# Fitting a minibinder to a Bacteroidota protein domain

The surface our binder covers is a stretch of β-strands and loops, with aromatic and aliphatic side chains bordered by charged, mostly acidic ones. It belongs to a large polyvalent protein associated domain-containing protein from Bacteroidota.

The target sequence is: METVFVTADEAVERISISLQAHFPETVFAVRLEDPVTEREDICGIDVIWVDGPDRDQVEDLLDGFQGVSWDPKSGNLLSRMHHAVNAQGELVRVVYNIDYIFCDGPVEAFTQN

The starting binder, 75 residues long, is: PRYERVEVTVNITDTVLVPDEGGGPRRRERVTVRFTATFPVEYRADGDDAERNLQKETHREVLKIARDVRRLYAQ

Predicted structure:
Amino acid sequence: METVFVTADEAVERISISLQAHFPETVFAVRLEDPVTEREDICGIDVIWVDGPDRDQVEDLLDGFQGVSWDPKSGNLLSRMHHAVNAQGELVRVVYNIDYIFCDGPVEAFTQN
Amino acid sequence: PRYERVEVTVNITDTVLVPDEGGGPRRRERVTVRFTATFPVEYRADGDDAERNLQKETHREVLKIARDVRRLYAQ
Repeated sequence: METVFVTADEAVERISISLQAHFPETVFAVRLEDPVTEREDICGIDVIWVDGPDRDQVEDLLDGFQGVSWDPKSGNLLSRMHHAVNAQGELVRVVYNIDYIFCDGPVEAFTQN
Repeated sequence: PRYERVEVTVNITDTVLVPDEGGGPRRRERVTVRFTATFPVEYRADGDDAERNLQKETHREVLKIARDVRRLYAQ
């Protein structure tokens, strides 16, 4: 089975497309966290919106792009693999080169004084 | 919303590059950090989804802590 590695920049694009397709009336900010050190292998994505769907709905949609999950039984952080069908109709394994997706919304900044 | 105090164990295994004593290419070394954290979790408890919501919120908080810990090693 072939494995496809998706870059962090491409993951941002795919996430943005998926959000627009499922929540066309919501404006999302999707951004890659800047690397602040020589550890370029630590990649996070922030997804932010003000008005729109509940965070759970967005998280459920974006679970298909997660690169890491925590196993509460072992305590281990585990890499996640996904599956897709390519243009030839073949099943491929997809690995997103991102560690974290954090959803921060809906944001209540407009109601605070 | 409800609050519950949660205690979790987190094991973070990273591969780091360390100098090779012979001056050759840097070698990979696995480093594991294990810690226990206790924190309050705020979650939606309406309907039948309360336990699932608690687990989801806990999972998110763990990932945030893990990112912060891994970033400290990267500095």

The binder meets this surface mainly with its first strand and a helix. Each design mutates the template, meaning the best binder so far. All structures and binding changes here are computed, not measured.

## 1. Binder position 59

In the computational model, does His59 to Glu tighten or loosen the complex? It tightens it greatly, and this design becomes the template.

His59, on the helix, packs against target Ser69 and Trp70 and hydrogen-bonds to the Trp70 backbone. Glu keeps that bond and the Ser69 contact while reaching target Tyr100. A long, flexible polar side chain may fit this spot better than a ring. The gain comes despite binder residues 11, 12 and 66 losing contacts with target Leu77.

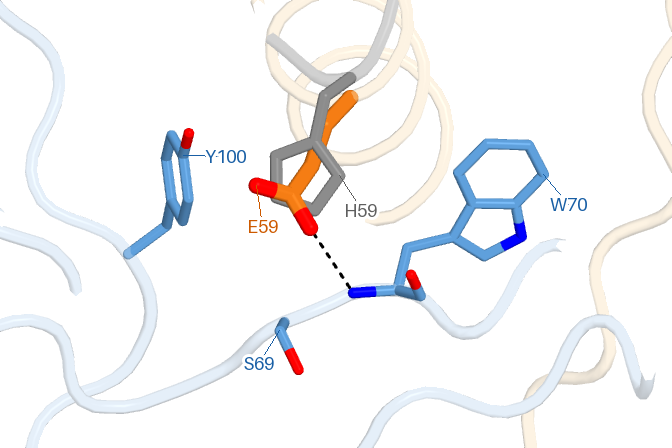
His59 to Glu beside target Ser69, Trp70 and Tyr100, with the old side chain gray, the new one orange and target residues blue. Throughout, dashed lines are the polar contacts of just the one model drawn; only those that persist from model to model count as bonds in the text.

## 2. Binder position 62

Would you call Val62 to Met a gain or a loss for predicted binding? Seemingly a large loss.

Val62 rests on target Trp70, whereas with Met the binder has no reliable modelled placement. The space beside the indole ring may be too tight for a longer side chain.

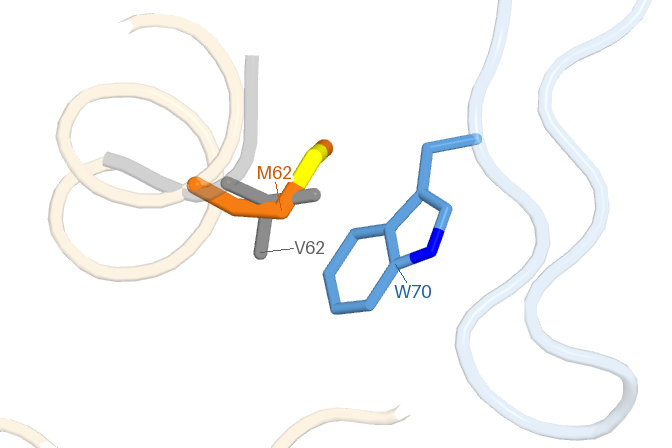
Val62 to Met beside target Trp70.

## 3. Binder positions 59 and 63

Do Glu59 to Gln and Leu63 to Thr together weaken or strengthen the predicted association? They weaken it greatly.

Gln removes the charge beside target Ser69 and Tyr100, while Thr shortens a side chain that lies against target Leu77, Tyr100 and Phe102. No dependable complex emerges, and we cannot separate the two effects.

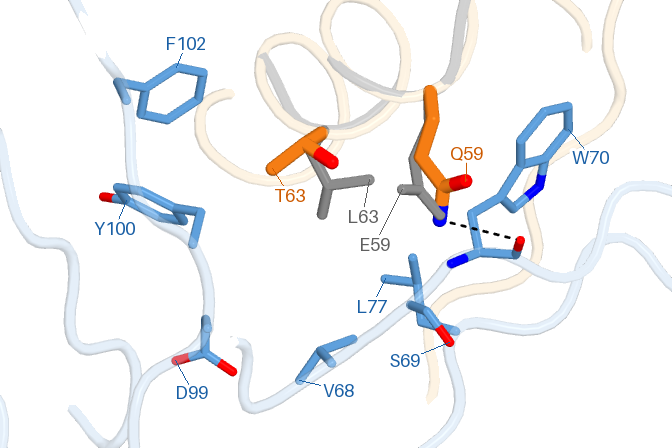
Leu63 to Thr and Glu59 to Gln among target Ser69, Trp70, Leu77, Tyr100 and Phe102.

## 4. Binder position 59

Does Glu59 to Leu reduce predicted binding? Yes, drastically.

Leu's side chain cannot hydrogen-bond, and the binder no longer docks convincingly. This suggests that the site by target Ser69, Trp70 and Tyr100 needs a polar group, despite its aromatic surroundings.

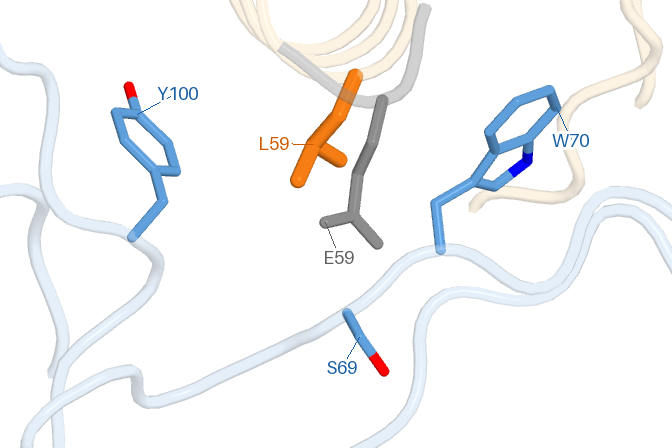
Glu59 to Leu beside target Ser69, Trp70 and Tyr100.

## 5. Binder positions 10 and 63

Is a design with Val10 to Tyr and Leu63 to His expected to outperform the template? No, it falls far short.

Val10, on the strand, only grazes target Trp70 and Gly75. Tyr might crowd that space, or polar His might suit Leu63's hydrophobic patch poorly. With the binder's placement uncertain, both remain possible.

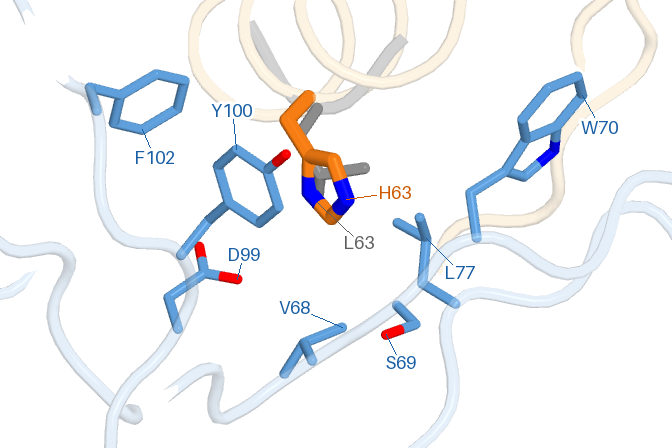
Leu63 to His among target Val68, Trp70, Leu77, Tyr100 and Phe102.

## 6. Binder positions 52 and 59

What about Arg52 to Pro with Glu59 to Asp: good or bad for predicted affinity? Bad, for it drops steeply.

Asp keeps the charge but is shorter, losing the hydrogen bond to target Trp70 and the packing on Ser69 and Tyr100. Pro gives up only a faint touch on target Asp60, but may disturb the helix. Either mutation could be responsible.

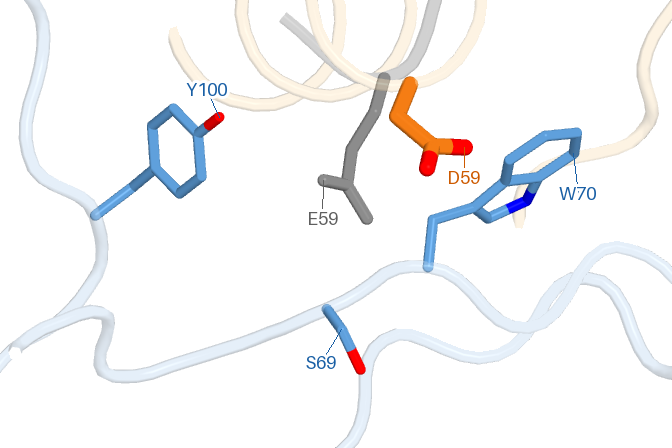
Glu59 to Asp beside target Ser69, Trp70 and Tyr100.

## 7. Binder positions 11 and 64

Do Asn11 to Met and Lys64 to Arg tighten or loosen the modelled complex? They loosen it.

Met keeps the backbone pairing with target Gly75 but loses Asn's hydrogen bonds to target Ser74 and Asn76. Arg64 lies on target Phe102 as Lys does. The missing polar bonds are a plausible cause, though binder Glu57 and Arg60 also lose their hold on target Arg55.

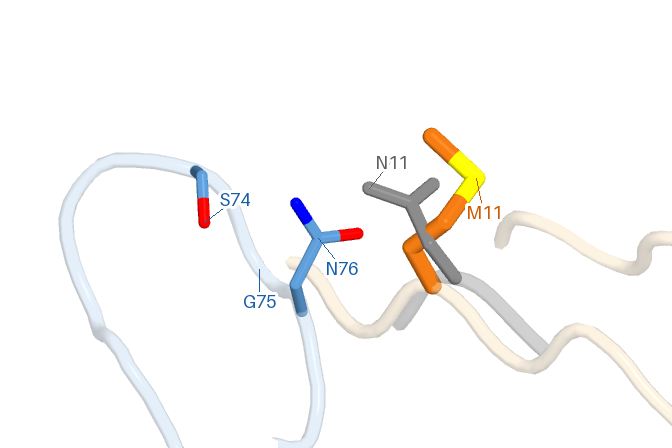
Asn11 to Met beside target Ser74, Gly75 and Asn76.

## 8. Binder position 59

In your view, is Glu59 to Asn a predicted gain or loss? Seemingly a loss.

Asn still hydrogen-bonds to the backbone of target Trp70, but no longer packs on Ser69 or Tyr100. That bond alone appears insufficient, and Glu's reach, perhaps with its charge, supplies something more.

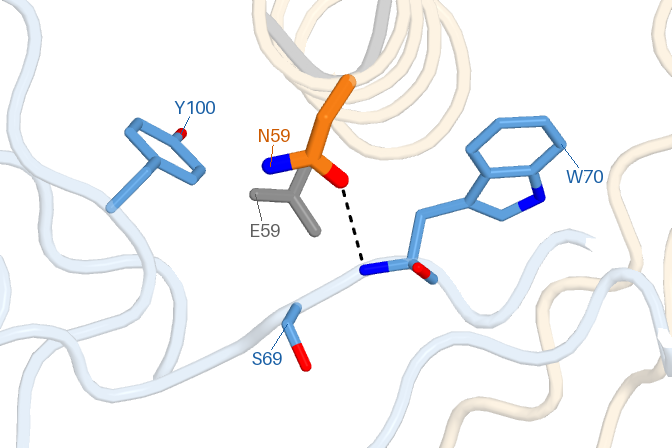
Glu59 to Asn beside target Ser69, Trp70 and Tyr100.

## 9. Binder positions 63 and 70

Does combining Leu63 to Phe with Arg70 to Gly weaken or strengthen the modelled association? It does neither, so the template stays.

Phe keeps Leu's partners and extends to target Val68, Ser69 and Trp70. Gly, however, gives up Arg's salt bridge to target Asp99 and most of its contact with Val36. A gain and a loss may be cancelling.

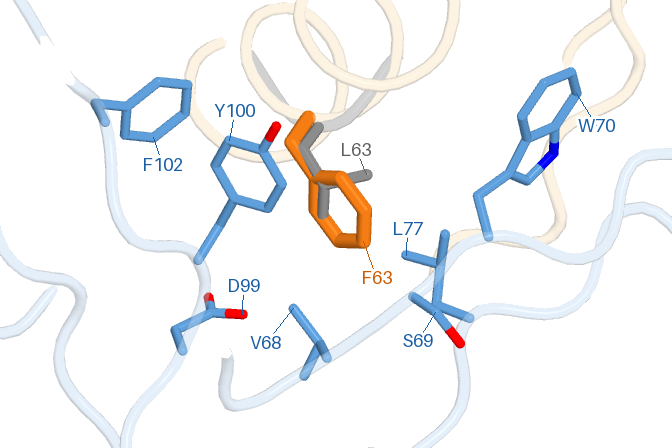
Leu63 to Phe among target Val68, Ser69, Trp70, Leu77, Tyr100 and Phe102.

## 10. Binder position 60

Does Arg60 to His reduce computed binding? Yes, it does.

Arg60 forms a salt bridge with the target's Glu59, hydrogen-bonds to its Cys103 backbone and packs on its Arg55 despite their like charges. His only rests on target Phe102. Shorter and mostly neutral, it probably cannot replace those polar links.

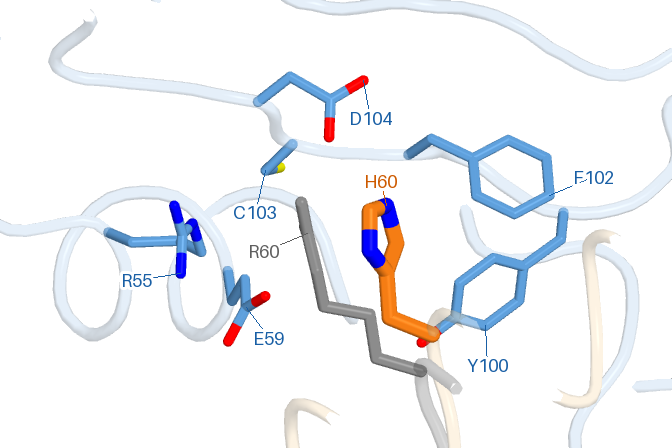
Arg60 to His near target Arg55, Glu59, Phe102 and Cys103.

## 11. Binder positions 13 and 74

Is Thr13 to Tyr with Ala74 to Arg predicted to beat the template? No, it underperforms.

Thr13 scarcely meets target Arg39, while Tyr hydrogen-bonds to target Asn76 and packs on it and Leu77. At the helix end, Arg trades Ala's contact with target Thr37 for Val36 and a bond to the Pro35 backbone. These richer contacts do not explain the decline.

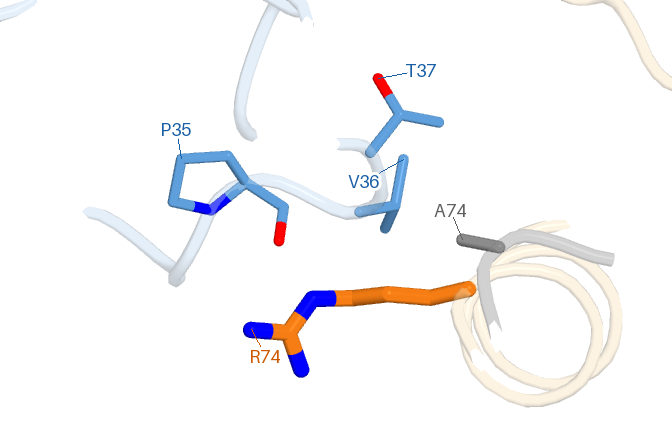
Ala74 to Arg beside target Pro35, Val36 and Thr37.

## 12. Binder position 64

And Lys64 to Phe: good or bad for modelled binding? Bad, as binding drops.

Both side chains pack on target Phe102, so the ring finds no new partner, and binder Arg70 slips off target Val36. Perhaps a positive charge suits this acidic target better, but the contacts leave the cause unclear.

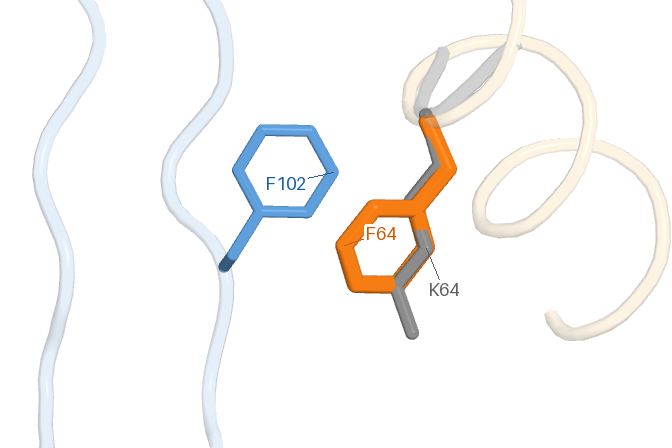
Lys64 to Phe beside target Phe102.

## 13. Binder positions 17 and 63

Do Leu17 to Ile and Leu63 to Lys tighten or loosen the computed complex? They loosen it severely.

No trustworthy arrangement remains. Leu17 merely brushes target Glu38, and Ile is a conservative replacement. Putting a charge among target Leu77, Tyr100 and Phe102 is the likelier problem, though it is not tested alone.

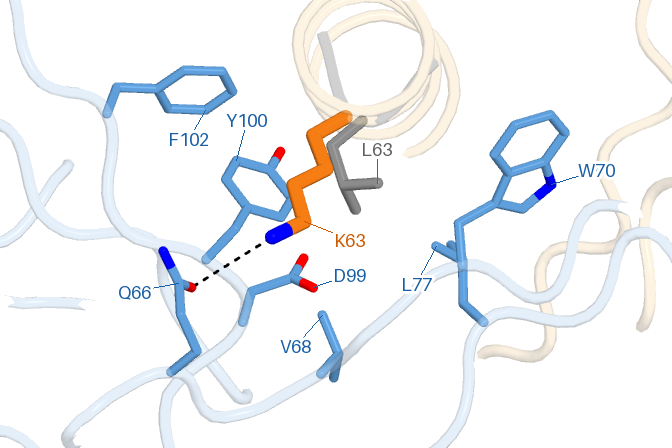
Leu63 to Lys among target Trp70, Leu77, Asp99, Tyr100 and Phe102.

## 14. Binder positions 10 and 63

Would you judge Val10 to Ile with Leu63 to Phe a predicted gain or loss? Seemingly a gain, and both mutations enter the template.

Phe again adds target Val68, Ser69 and Trp70 to Leu's contacts, this time with binder Arg70 retained. Ile10 lightly touches target Gly75 and Leu77, where Val grazes Gly75 and Trp70. The ring's broader packing probably helps, but Ile may contribute too.

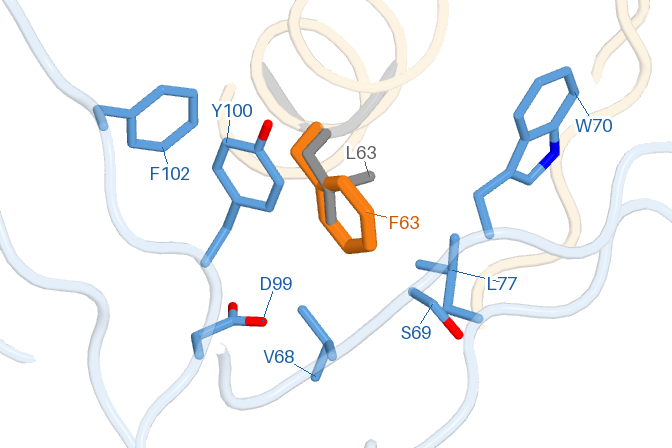
Leu63 to Phe among target Val68, Ser69, Trp70, Leu77, Tyr100 and Phe102.

## 15. Binder position 66

Does Ala66 to Tyr weaken or strengthen the predicted association? Neither, and the mutation is not kept.

Ala hardly reaches target Leu77. Tyr packs against it, and binder Ile10 now does too. Added contact evidently need not pay, perhaps because accommodating the large ring has a cost.

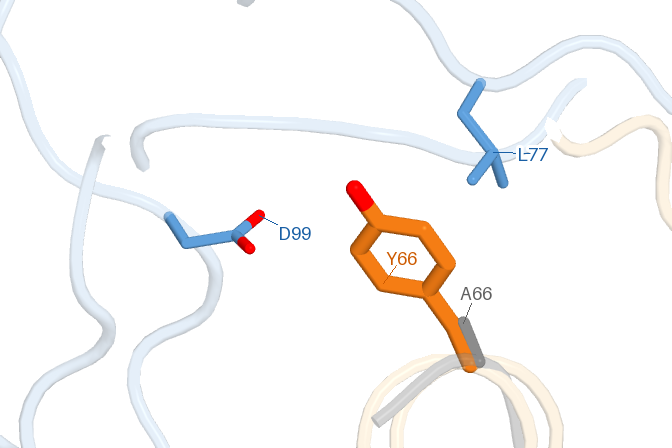
Ala66 to Tyr beside target Leu77 and Asp99.

## 16. Binder positions 55 and 66

Does Gln55 to Met with Ala66 to Val reduce predicted binding? No, it increases it, and this design becomes the template.

Gln55 only skims target Trp70 and Pro72, whereas Met settles on Pro72's nonpolar ring. Val closes the gap to target Leu77. Since Tyr also reaches Leu77 without benefit, the gain may come from Met, from Val's compact shape, or from both.

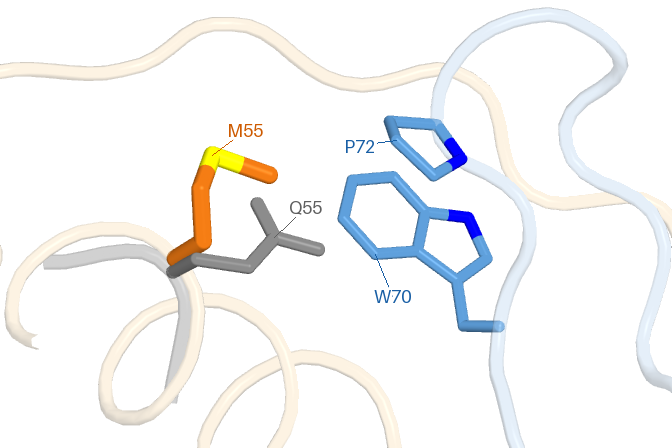
Gln55 to Met beside target Trp70 and Pro72.

## 17. Binder position 63

Is Phe63 to Leu expected to outperform the template? No, it does worse.

Leu keeps target Phe102 but lets go of Val68, Ser69, Trp70, Leu77 and Tyr100. This reversion isolates position 63: in this template Phe is preferred, most likely because it fills the patch more completely.

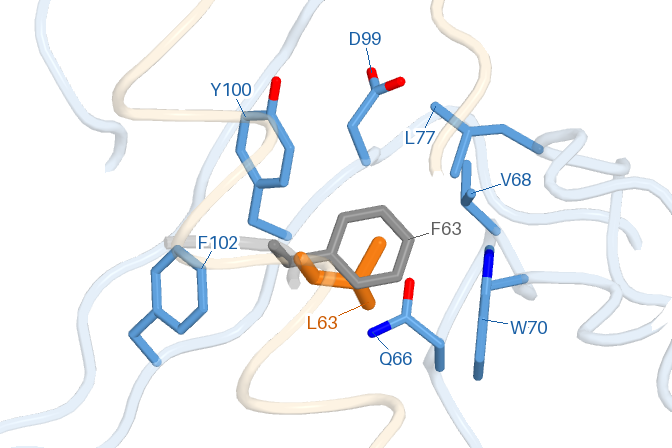
Phe63 to Leu among target Val68, Trp70, Leu77, Tyr100 and Phe102.

## 18. Binder positions 44 and 73

How about Arg44 to Phe with Tyr73 to Glu: good or bad for computed affinity? Bad, and by a wide margin.

Arg44, in a loop, loses its salt bridge to target Asp56, and Glu73 brings a negative charge to where Tyr brushes target Glu38. Neither new residue holds a lasting contact. The binder's strand also appears to slide, with residues 10 and 11 replacing 8 and 9 at target Trp70. We cannot assign this to either mutation.

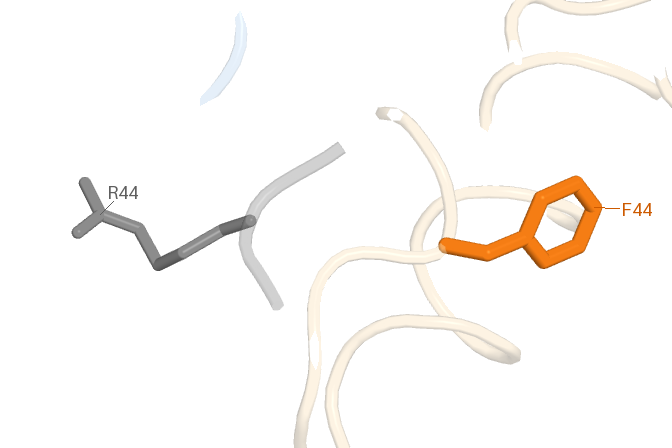
Arg44 to Phe with the old binder laid onto the new pose, where no target residue is close enough to draw.

## What this target wants

The best binder is design 16: PRYERVEVTINITDTVLVPDEGGGPRRRERVTVRFTATFPVEYRADGDDAERNLMKETEREVFKIVRDVRRLYAQ

It carries Val10 to Ile, Gln55 to Met, His59 to Glu, Leu63 to Phe and Ala66 to Val. Its interface is confidently modelled, and it is predicted to bind far better than the starting binder.

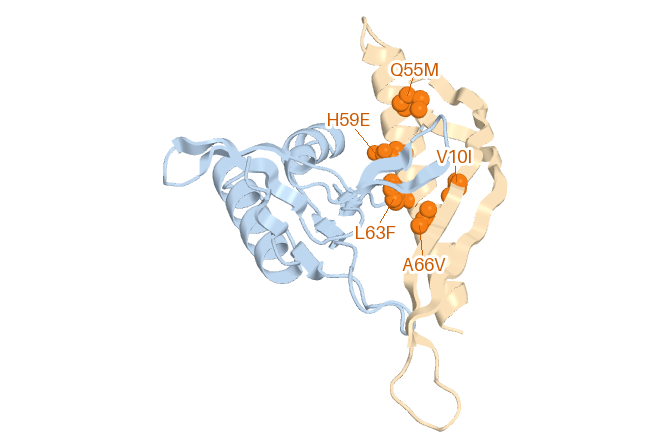
The final complex, with the target pale blue, the binder pale orange and side chains that differ from the start as orange spheres.

The predictions favor a helix anchored at binder positions 59 and 63. Position 59 prefers Glu, which bonds to the backbone of target Trp70 while reaching Ser69 and Tyr100. Position 63 prefers Phe, spread across target Trp70, Leu77, Tyr100 and Phe102. Val62 fits against target Trp70, while Met55 on target Pro72 and Val66 on Leu77 are supported as a pair.

Around this core, the predictions favor keeping the polar links: binder Arg60 to the target's Glu59 and Cys103 and, less certainly, binder Asn11 to target Ser74 and Asn76, Arg44 to Asp56, and Arg70 to Asp99.

They argue against short or nonpolar residues at binder position 59, Met at 62, His at 60 and Phe at 64. Polar or charged residues at 63 also look best avoided, although each is tried only alongside another mutation.